# Side-chain swaps in a nanobody against a DUF4279 domain-containing protein

The target is a DUF4279 domain-containing protein from Pseudomonadota.

Target sequence: MGIAEHSVVSFRIFGDGLVPSEVTSILGCEPTHSCAKGDIRVGPKTGNKYVEKTGLWSLAAEDRRPEDIPAQILEILGKFPEDPAVWAILRSRYTMDFFCGVFMGSSNDGLEFSPEVLGALSSRGISLSLDIYDPSED

Starting nanobody, numbered sequentially rather than by an antibody scheme: QVQLQESGGGLVQPGGSLRLSCAASGDISNINSVGWYRQSPGKQRELVATIFIEGLIYHVYSVKGRFTISRENAKNAWYLQMNSLKPEDTGVYYCHALDFRRDHSWGQGTQVTVSS

Backbone model:
């Protein structure tokens, strides 16, 4: 089974009521990026205000070349509590996924997820989201 | 819904530089990644570079070391610095956004022409 050239993976938590510092405290880990619903950004070209429409807490894994999405998922989960009560709370309040960007190296590359990884996602209520890129230049 | 507007294209000599800009408006809170694509005459639109909301970056091999994707701190404008331009870089450059629901948005494109 062919292996994709490169993978990027981030864990994401979404919610209108999300308070980034509260999620950080619950998970015991600082995010790579976060915002609260209602946060304001000012456009550098227009001066227009942009209001965040939902809260976000996200944490990126170290890139992998070649692809190793399972390792990136386990890297991130290894930073968090395993306590099922924590995940029951998060699942009841938020939508969660692993975003996976896959950069193909050939016309036929495969992905494999072990029962361990799939079980870890399912028990925590975390979706798997794949965005697959063909970077060929022909 | 996200609206994208490119600027900064033009005519430049081989070896020259250009800086493309992409301004986003509308529902920009949903953007997960912004990328640049290009379309040369007679060819399909192809990926050039992508930057993700967490700051992860990918450049295709043919532009690695010459082009740099980046973004403004407020995360509502993105740039493509293009150095050491070659005639094969000629094409229409499109800004692309992917939101958290995997909906795609495209700009109108800006022409880059590299010729003597």
């Amino acid at each position: 089974m062919g292996i994709a050239e490169h993978s990027v993976v981030s864990f994401r938590i979404f919610g209108d009521g999300l308070v980034p510092s509260e999620v950080t405290s619950i998970l015991g880990c600082e995010p790579t990026h976060s915002c609260a619903k209602g946060d304001i950004r000012v456009g550098p070209k227009t001066g227009n205000k942009y209001v965040e429409k939902t809260g976000l807490w996200s944490l990126a894994a170290e890139d992998r070349r070649p692809e190793d999405i399972p390792a990136q998922i386990l890297e991130i989960l290894g930073k968090f509590p395993e306590d099922p009560a924590v995940w029951a709370i998060l699942r009841s309040r938020y939508t969660m996924d692993f975003f996976c960007g896959v950069f193909m190296g050939s016309s036929n590359d495969g992905l494999e997820f072990s029962p361990e990884v799939l079980g870890a996602l399912s028990s925590r209520g975390i979706s798997l989201s794949l965005d697959i890129y063909d970077p060929s230049e022909d | 819904q996200v609206q994208l507007q490119e600027s900064g294209g033009g005519l430049v000599q081989p070896g020259g530089s250009l800086r493309l800009s992409c301004a986003a408006s509308g529902d920009i809170s949903n953007i997960n990644s912004v990328g640049w694509y290009r379309q040369s005459p007679g060819k399909q639109r192809e990926l050039v570079a992508t930057i993700f909301i967490e700051g992860l970056i990918y450049h295709v091999y043919s532009v690695k070391g010459r082009f740099t994707i980046s973004r403004e701190n407020a995360k509502n404008a993105w740039y493509l610095q293009m150095n050491s331009l070659k005639p094969e870089d000629t094409g229409v450059y499109y800004c692309h956004a992917l939101d958290f629901r995997r909906d795609h948005s495209w700009g109108q494109g800006t022409q880059v022409t590299v010729s003597s």

Every structure and binding effect described here is a computed prediction, not a measurement.

## Candidate 1: S29F, E54D, Y58A

Swapping S29F, E54D and Y58A into the starting nanobody greatly reduces predicted binding. Beforehand, binder Ser29 rests against target Glu52 and Lys53, binder Glu54 hydrogen-bonds to target Ser10 and Ser58, and binder Tyr58 hydrogen-bonds to target Glu5 while contacting His6, Phe103 and Pro135. The candidate has no reliable pose, but aspartate may be too short to reach the serines, and alanine cannot replace an aromatic ring.

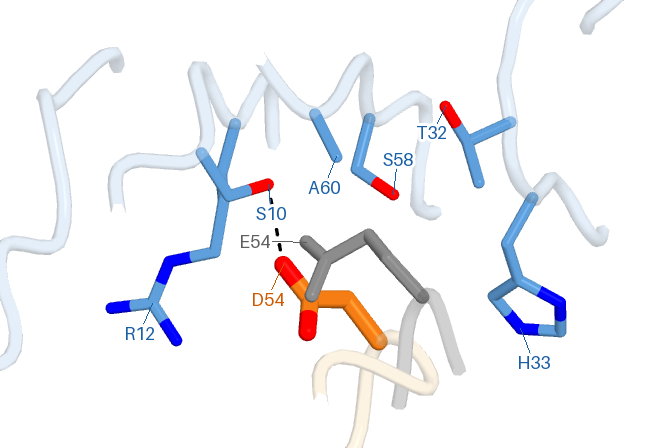
E54D near target Ser10 and Ser58, with the old side chain gray, the new one orange and target residues blue. Here and below, any dashes link polar atoms that lie close in one sampled model; the discussion ignores those that don't recur across predictions.

## Candidate 2: S29N, F52M, F100Q

Predicted affinity is much lower with S29N, F52M and F100Q. In the working design, binder Phe52 in CDR2 sits on a hydrophobic patch of target Val8, Phe99, Phe103 and Tyr133, and binder Phe100 in CDR3 meets target Arg12, Phe14 and Leu56. The new contacts are uncertain, though flexible methionine and polar glutamine probably cover these strands less well than rings do.

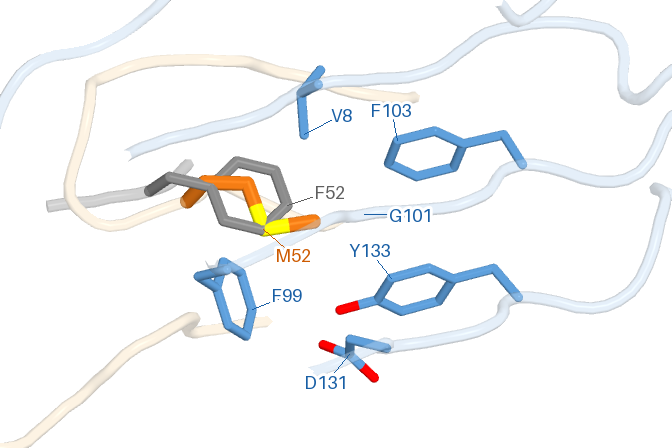
F52M among target Val8, Phe99, Phe103 and Tyr133.

## Candidate 3: G26Y, S29L, I53V

Together, G26Y, S29L and I53V are expected to hurt. Binder Gly26 in CDR1 has no lasting target contact, whereas binder Ser29 hydrogen-bonds to the backbone of target Lys53 and binder Ile53 leans on target His33. Leucine might forfeit that bond, valine offers less surface, and replacing glycine could constrain the loop; no dependable pose separates these explanations.

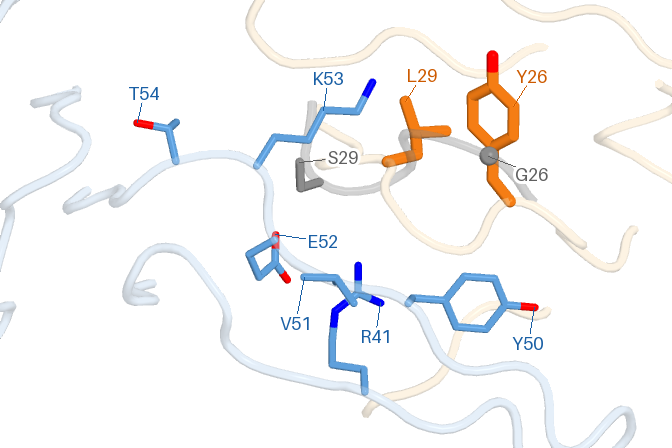
S29L and G26Y with target Tyr50, Glu52 and Lys53.

## Candidate 4: S29Y, L56P, F100E

With S29Y, L56P and F100E, predicted binding falls sharply. Binder Leu56 originally contacts target Val8 and Ala60, and proline there might distort CDR2. Glutamate at binder position 100 would put a charge beside nonpolar target Phe14, while tyrosine at 29 could crowd CDR1. The model cannot place this candidate reliably.

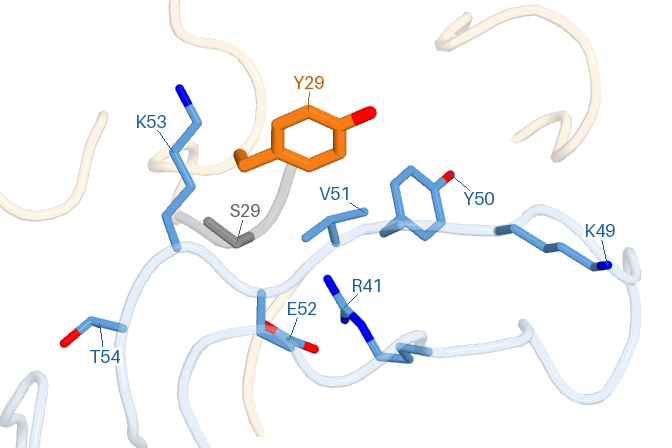
S29Y beside target Tyr50, Glu52 and Lys53.

## Candidate 5: G26V, D27E, Y58F

The swaps G26V, D27E and Y58F give a far lower predicted affinity. Binder Asp27 only grazes target Lys53, so the clearest chemical loss is the binder Tyr58 hydroxyl, a likely partner for target Glu5. Valine at binder position 26 could also strain the backbone, and the uncertain complex leaves the cause open.

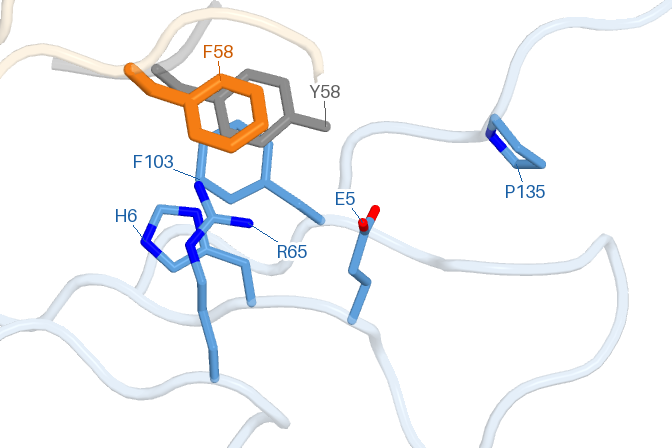
Y58F near target Glu5, His6, Phe103 and Pro135.

## Candidate 6: S29Y, E54Q, I57Y

Combining S29Y, E54Q and I57Y is expected to hurt considerably. Glutamine keeps the length of binder Glu54 but not its charge, which may weaken hydrogen bonding to target Ser10 and Ser58. The tyrosines add bulk at binder Ser29 and Ile57, the latter only lightly touching target His6 and Asp63. Where the new side chains settle is unresolved.

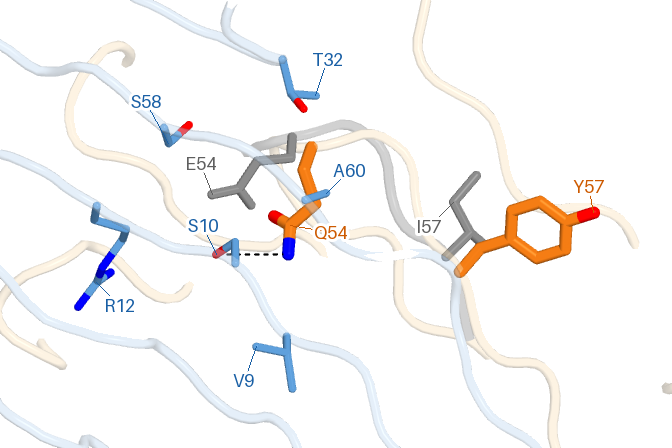
E54Q and I57Y with target Ser10, Thr32 and Ser58.

## Candidate 7: E54K, Y58L, F100L

Predicted binding is strongly reduced by E54K, Y58L and F100L. Unlike binder Glu54, a charged lysine cannot accept hydrogen bonds from the target serines, and the leucines remove rings facing target Phe103 and Phe14. Any of these might explain why no convincing complex emerges.

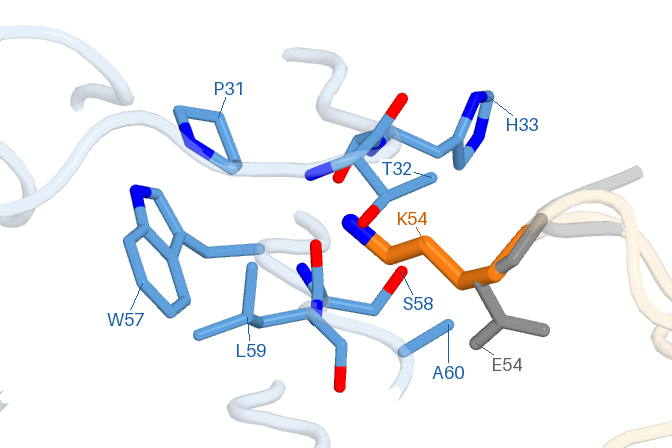
E54K laid onto the earlier design's pose, near target Thr32, Ser58 and Ala60.

## Candidate 8: I57T, Y58F, D103R

For I57T, Y58F and D103R, predicted affinity drops steeply. Binder position 58 again loses its hydroxyl near target Glu5. Binder Ile57 is peripheral and Asp103 has no persistent target partner, so contacts say little about those swaps, especially without a trustworthy new pose. The starting nanobody remains the working design.

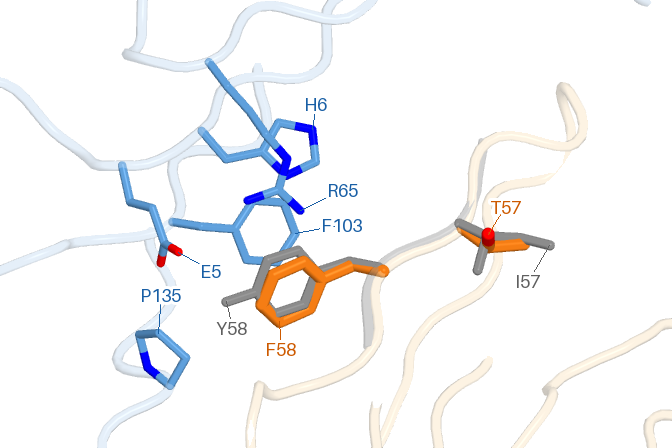
Y58F and I57T laid onto the earlier design's pose, with target Glu5, His6 and Phe103.

## Candidate 9: L56G, F100W, R102H

With L56G, F100W and R102H, predicted binding is improved. Binder His102 hydrogen-bonds to target Ser129 and Asp131, whereas arginine only brushed Ser129 and Leu130. Binder Trp100 keeps target Phe14 but loses Arg12 and Leu56, and binder Gly56 gives up target Val8 and Ala60 for a glancing contact with Asp63.

Elsewhere, binder Thr50 and Tyr58 gain packing against target Tyr133 and Glu5, respectively. Binder Ser29 loses its hydrogen bond, and binder Arg19 approaches the like-charged target Lys45. The new polar bonds or a more flexible CDR2 may outweigh these costs, though no swap is isolated. All three enter the working design.

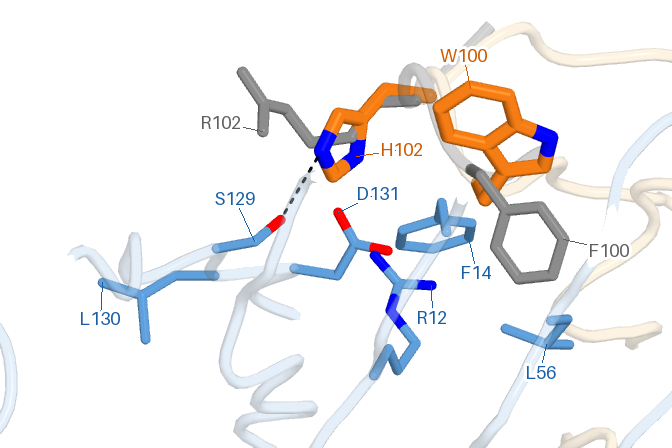
F100W and R102H with target Phe14, Ser129 and Asp131.

## Candidate 10: G56L, H102R, D103R

Relative to this working design, G56L, H102R and D103R are expected to hurt badly. Two are reversions, restoring bulk at binder position 56 and replacing the histidine bonded to target Ser129 and Asp131. The charge reversal at binder Asp103, shared with candidate 8, might unsettle CDR3, but the pose is too doubtful to tell.

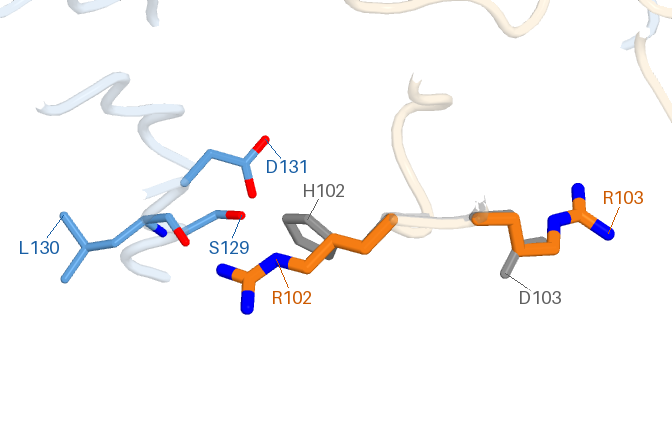
H102R and D103R laid onto the earlier design's pose, beside target Ser129, Leu130 and Asp131.

## Candidate 11: S29F, Y58D, W100F

Predicted affinity is far lower after S29F, Y58D and W100F. Aspartate removes the binder Tyr58 ring and could repel target Glu5, while phenylalanine at binder position 29 may crowd target Glu52 and Lys53. New contacts cannot be assigned, but W100F seems less suspect because it restores a ring that already contacted target Phe14.

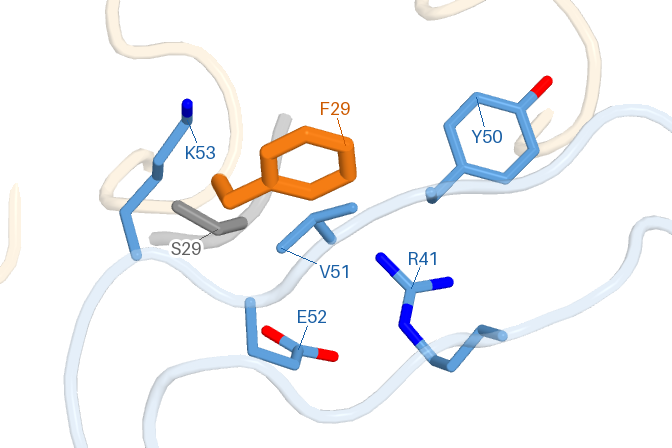
S29F near target Tyr50, Glu52 and Lys53.

## Candidate 12: S29N, F52Y, L98F

Introducing S29N, F52Y and L98F greatly reduces predicted binding. Tyrosine at binder position 52 would bring a hydroxyl into the hydrophobic patch around target Phe99, where burying it could be costly. Binder Leu98 lies against target Asp131, and a larger ring may not fit there. No reliable structure confirms either idea or clears the swap at binder Ser29.

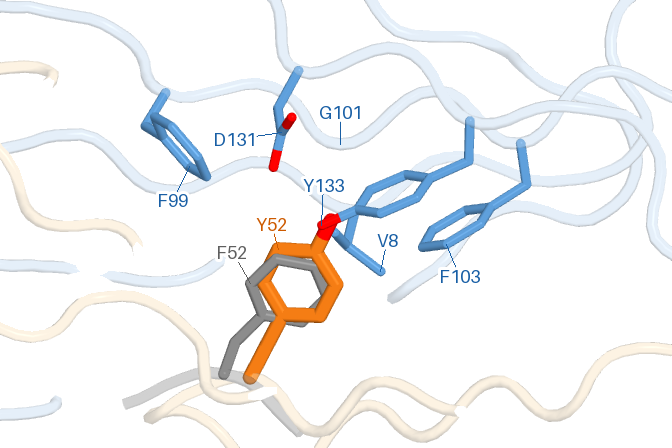
F52Y among target Val8, Phe99, Phe103 and Tyr133.

## Candidate 13: L98I, W100F, H102R

Together, L98I, W100F and H102R are expected to help greatly. Binder Arg102 keeps the hydrogen bond to target Ser129, adds one to the Leu130 backbone and forms a salt bridge with Asp131. Binder Phe100 contacts target Phe14 as tryptophan did, and binder Ile98 only skims target Asp131 and Tyr133. Binder Arg19 no longer sits close to target Lys45, although binder Glu72 loses contact with that lysine and binder Tyr61 loses its backbone hydrogen bond to target Glu137.

Arginine alone is an insufficient explanation, since binder Arg102 hardly engages in the starting design and also appears in candidate 10. Binder Ile98, perhaps together with Gly56, may let it reach the target aspartate. All three swaps are carried forward.

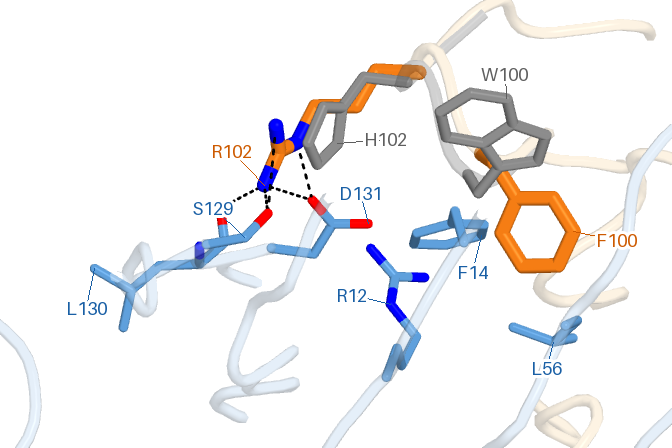
H102R and W100F with target Phe14, Ser129, Leu130 and Asp131.

## Candidate 14: S29R, N32D, I57K

Against the updated working design, S29R, N32D and I57K give a much lower predicted affinity. Binder Asn32 hydrogen-bonds to target Arg12, which aspartate could in principle also do. However, binder Arg29 would lie near target Lys53, and binder Lys57 near target Arg65. Repulsion is therefore plausible, though the candidate's placement is uncertain.

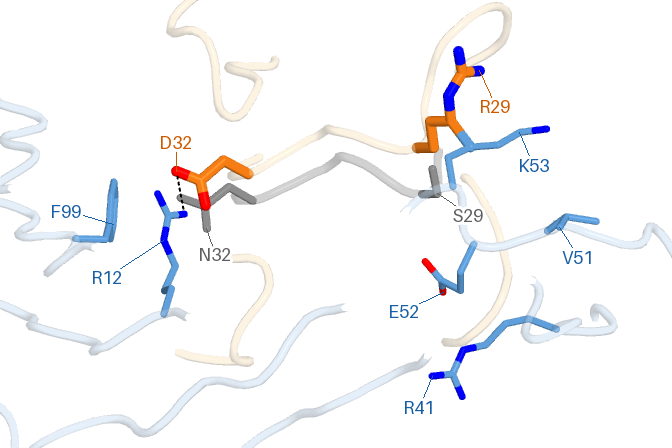
N32D and S29R with target Arg12, Glu52 and Lys53.

## Candidate 15: D27Q, F100D, R102N

The set D27Q, F100D and R102N sharply reduces predicted binding. It removes the charges behind the salt bridges from binder Asp27 to target Lys53 and from binder Arg102 to target Asp131, along with the ring covering target Phe14. These losses probably compound, and no credible pose suggests replacements.

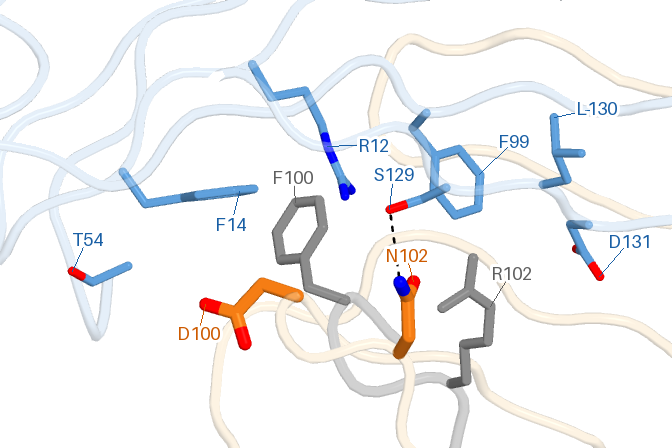
F100D and R102N near target Phe14, Ser129 and Asp131.

## Candidate 16: I28D, T50V, Y58L

Making I28D, T50V and Y58L is expected to hurt substantially. Binder Ile28 rests on target Tyr50, a ring likely to suit aspartate poorly. Valine resembles binder Thr50, which contacts target Tyr133, but leucine lacks both the ring and the hydroxyl of binder Tyr58. The new interface is unresolved, and the working design stands.

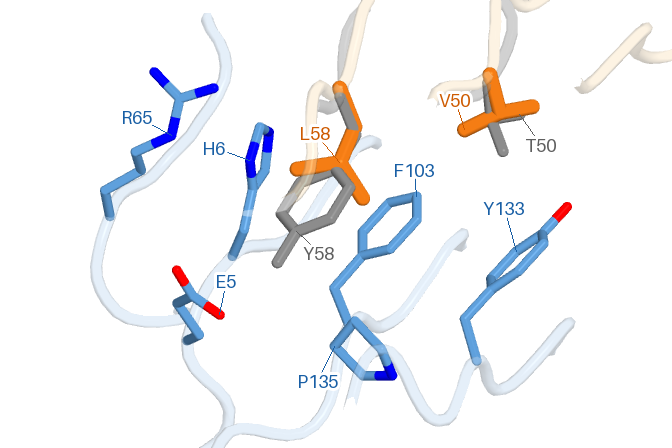
Y58L and T50V laid onto the earlier design's pose, with target Glu5, Phe103 and Tyr133.

## Net swaps and what the predictions favor

Candidate 13 is the best design overall, with far higher predicted affinity than the start and a moderately confident modelled interface. After the reversions, only L56G and L98I distinguish it from the starting nanobody.

Final sequence: QVQLQESGGGLVQPGGSLRLSCAASGDISNINSVGWYRQSPGKQRELVATIFIEGGIYHVYSVKGRFTISRENAKNAWYLQMNSLKPEDTGVYYCHAIDFRRDHSWGQGTQVTVSS

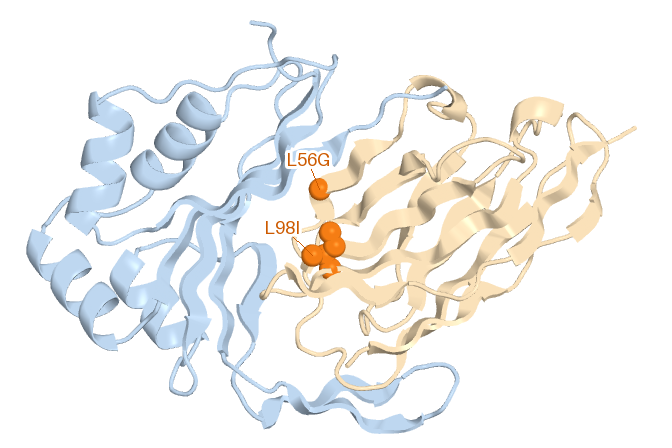
The final complex, with the target pale blue, the binder pale orange and side chains that differ from the start as orange spheres.

The predictions favor aromatic rings on the target's strands: binder Phe52 on target Val8, Phe99, Phe103 and Tyr133, binder Tyr58 by target Glu5 and Phe103, and binder Phe100 on target Phe14. Binder Ile28 and framework Leu47 add nonpolar contact. They also favor long, charged side chains with matching partners, namely binder Glu54 at target Ser10 and Ser58 and binder Arg102 at target Ser129 to Asp131, in a design carrying Gly56 and Ile98. Binder Asp27 and Arg38 add salt bridges to target Lys53 and Glu137, respectively.

The predictions disfavor enlarging binder Ser29, replacing Phe52, Glu54 or Tyr58, putting polar or acidic side chains in place of Phe100, and reversing the charge of Asp103. Because every candidate combines three swaps, these preferences at single positions remain inferences.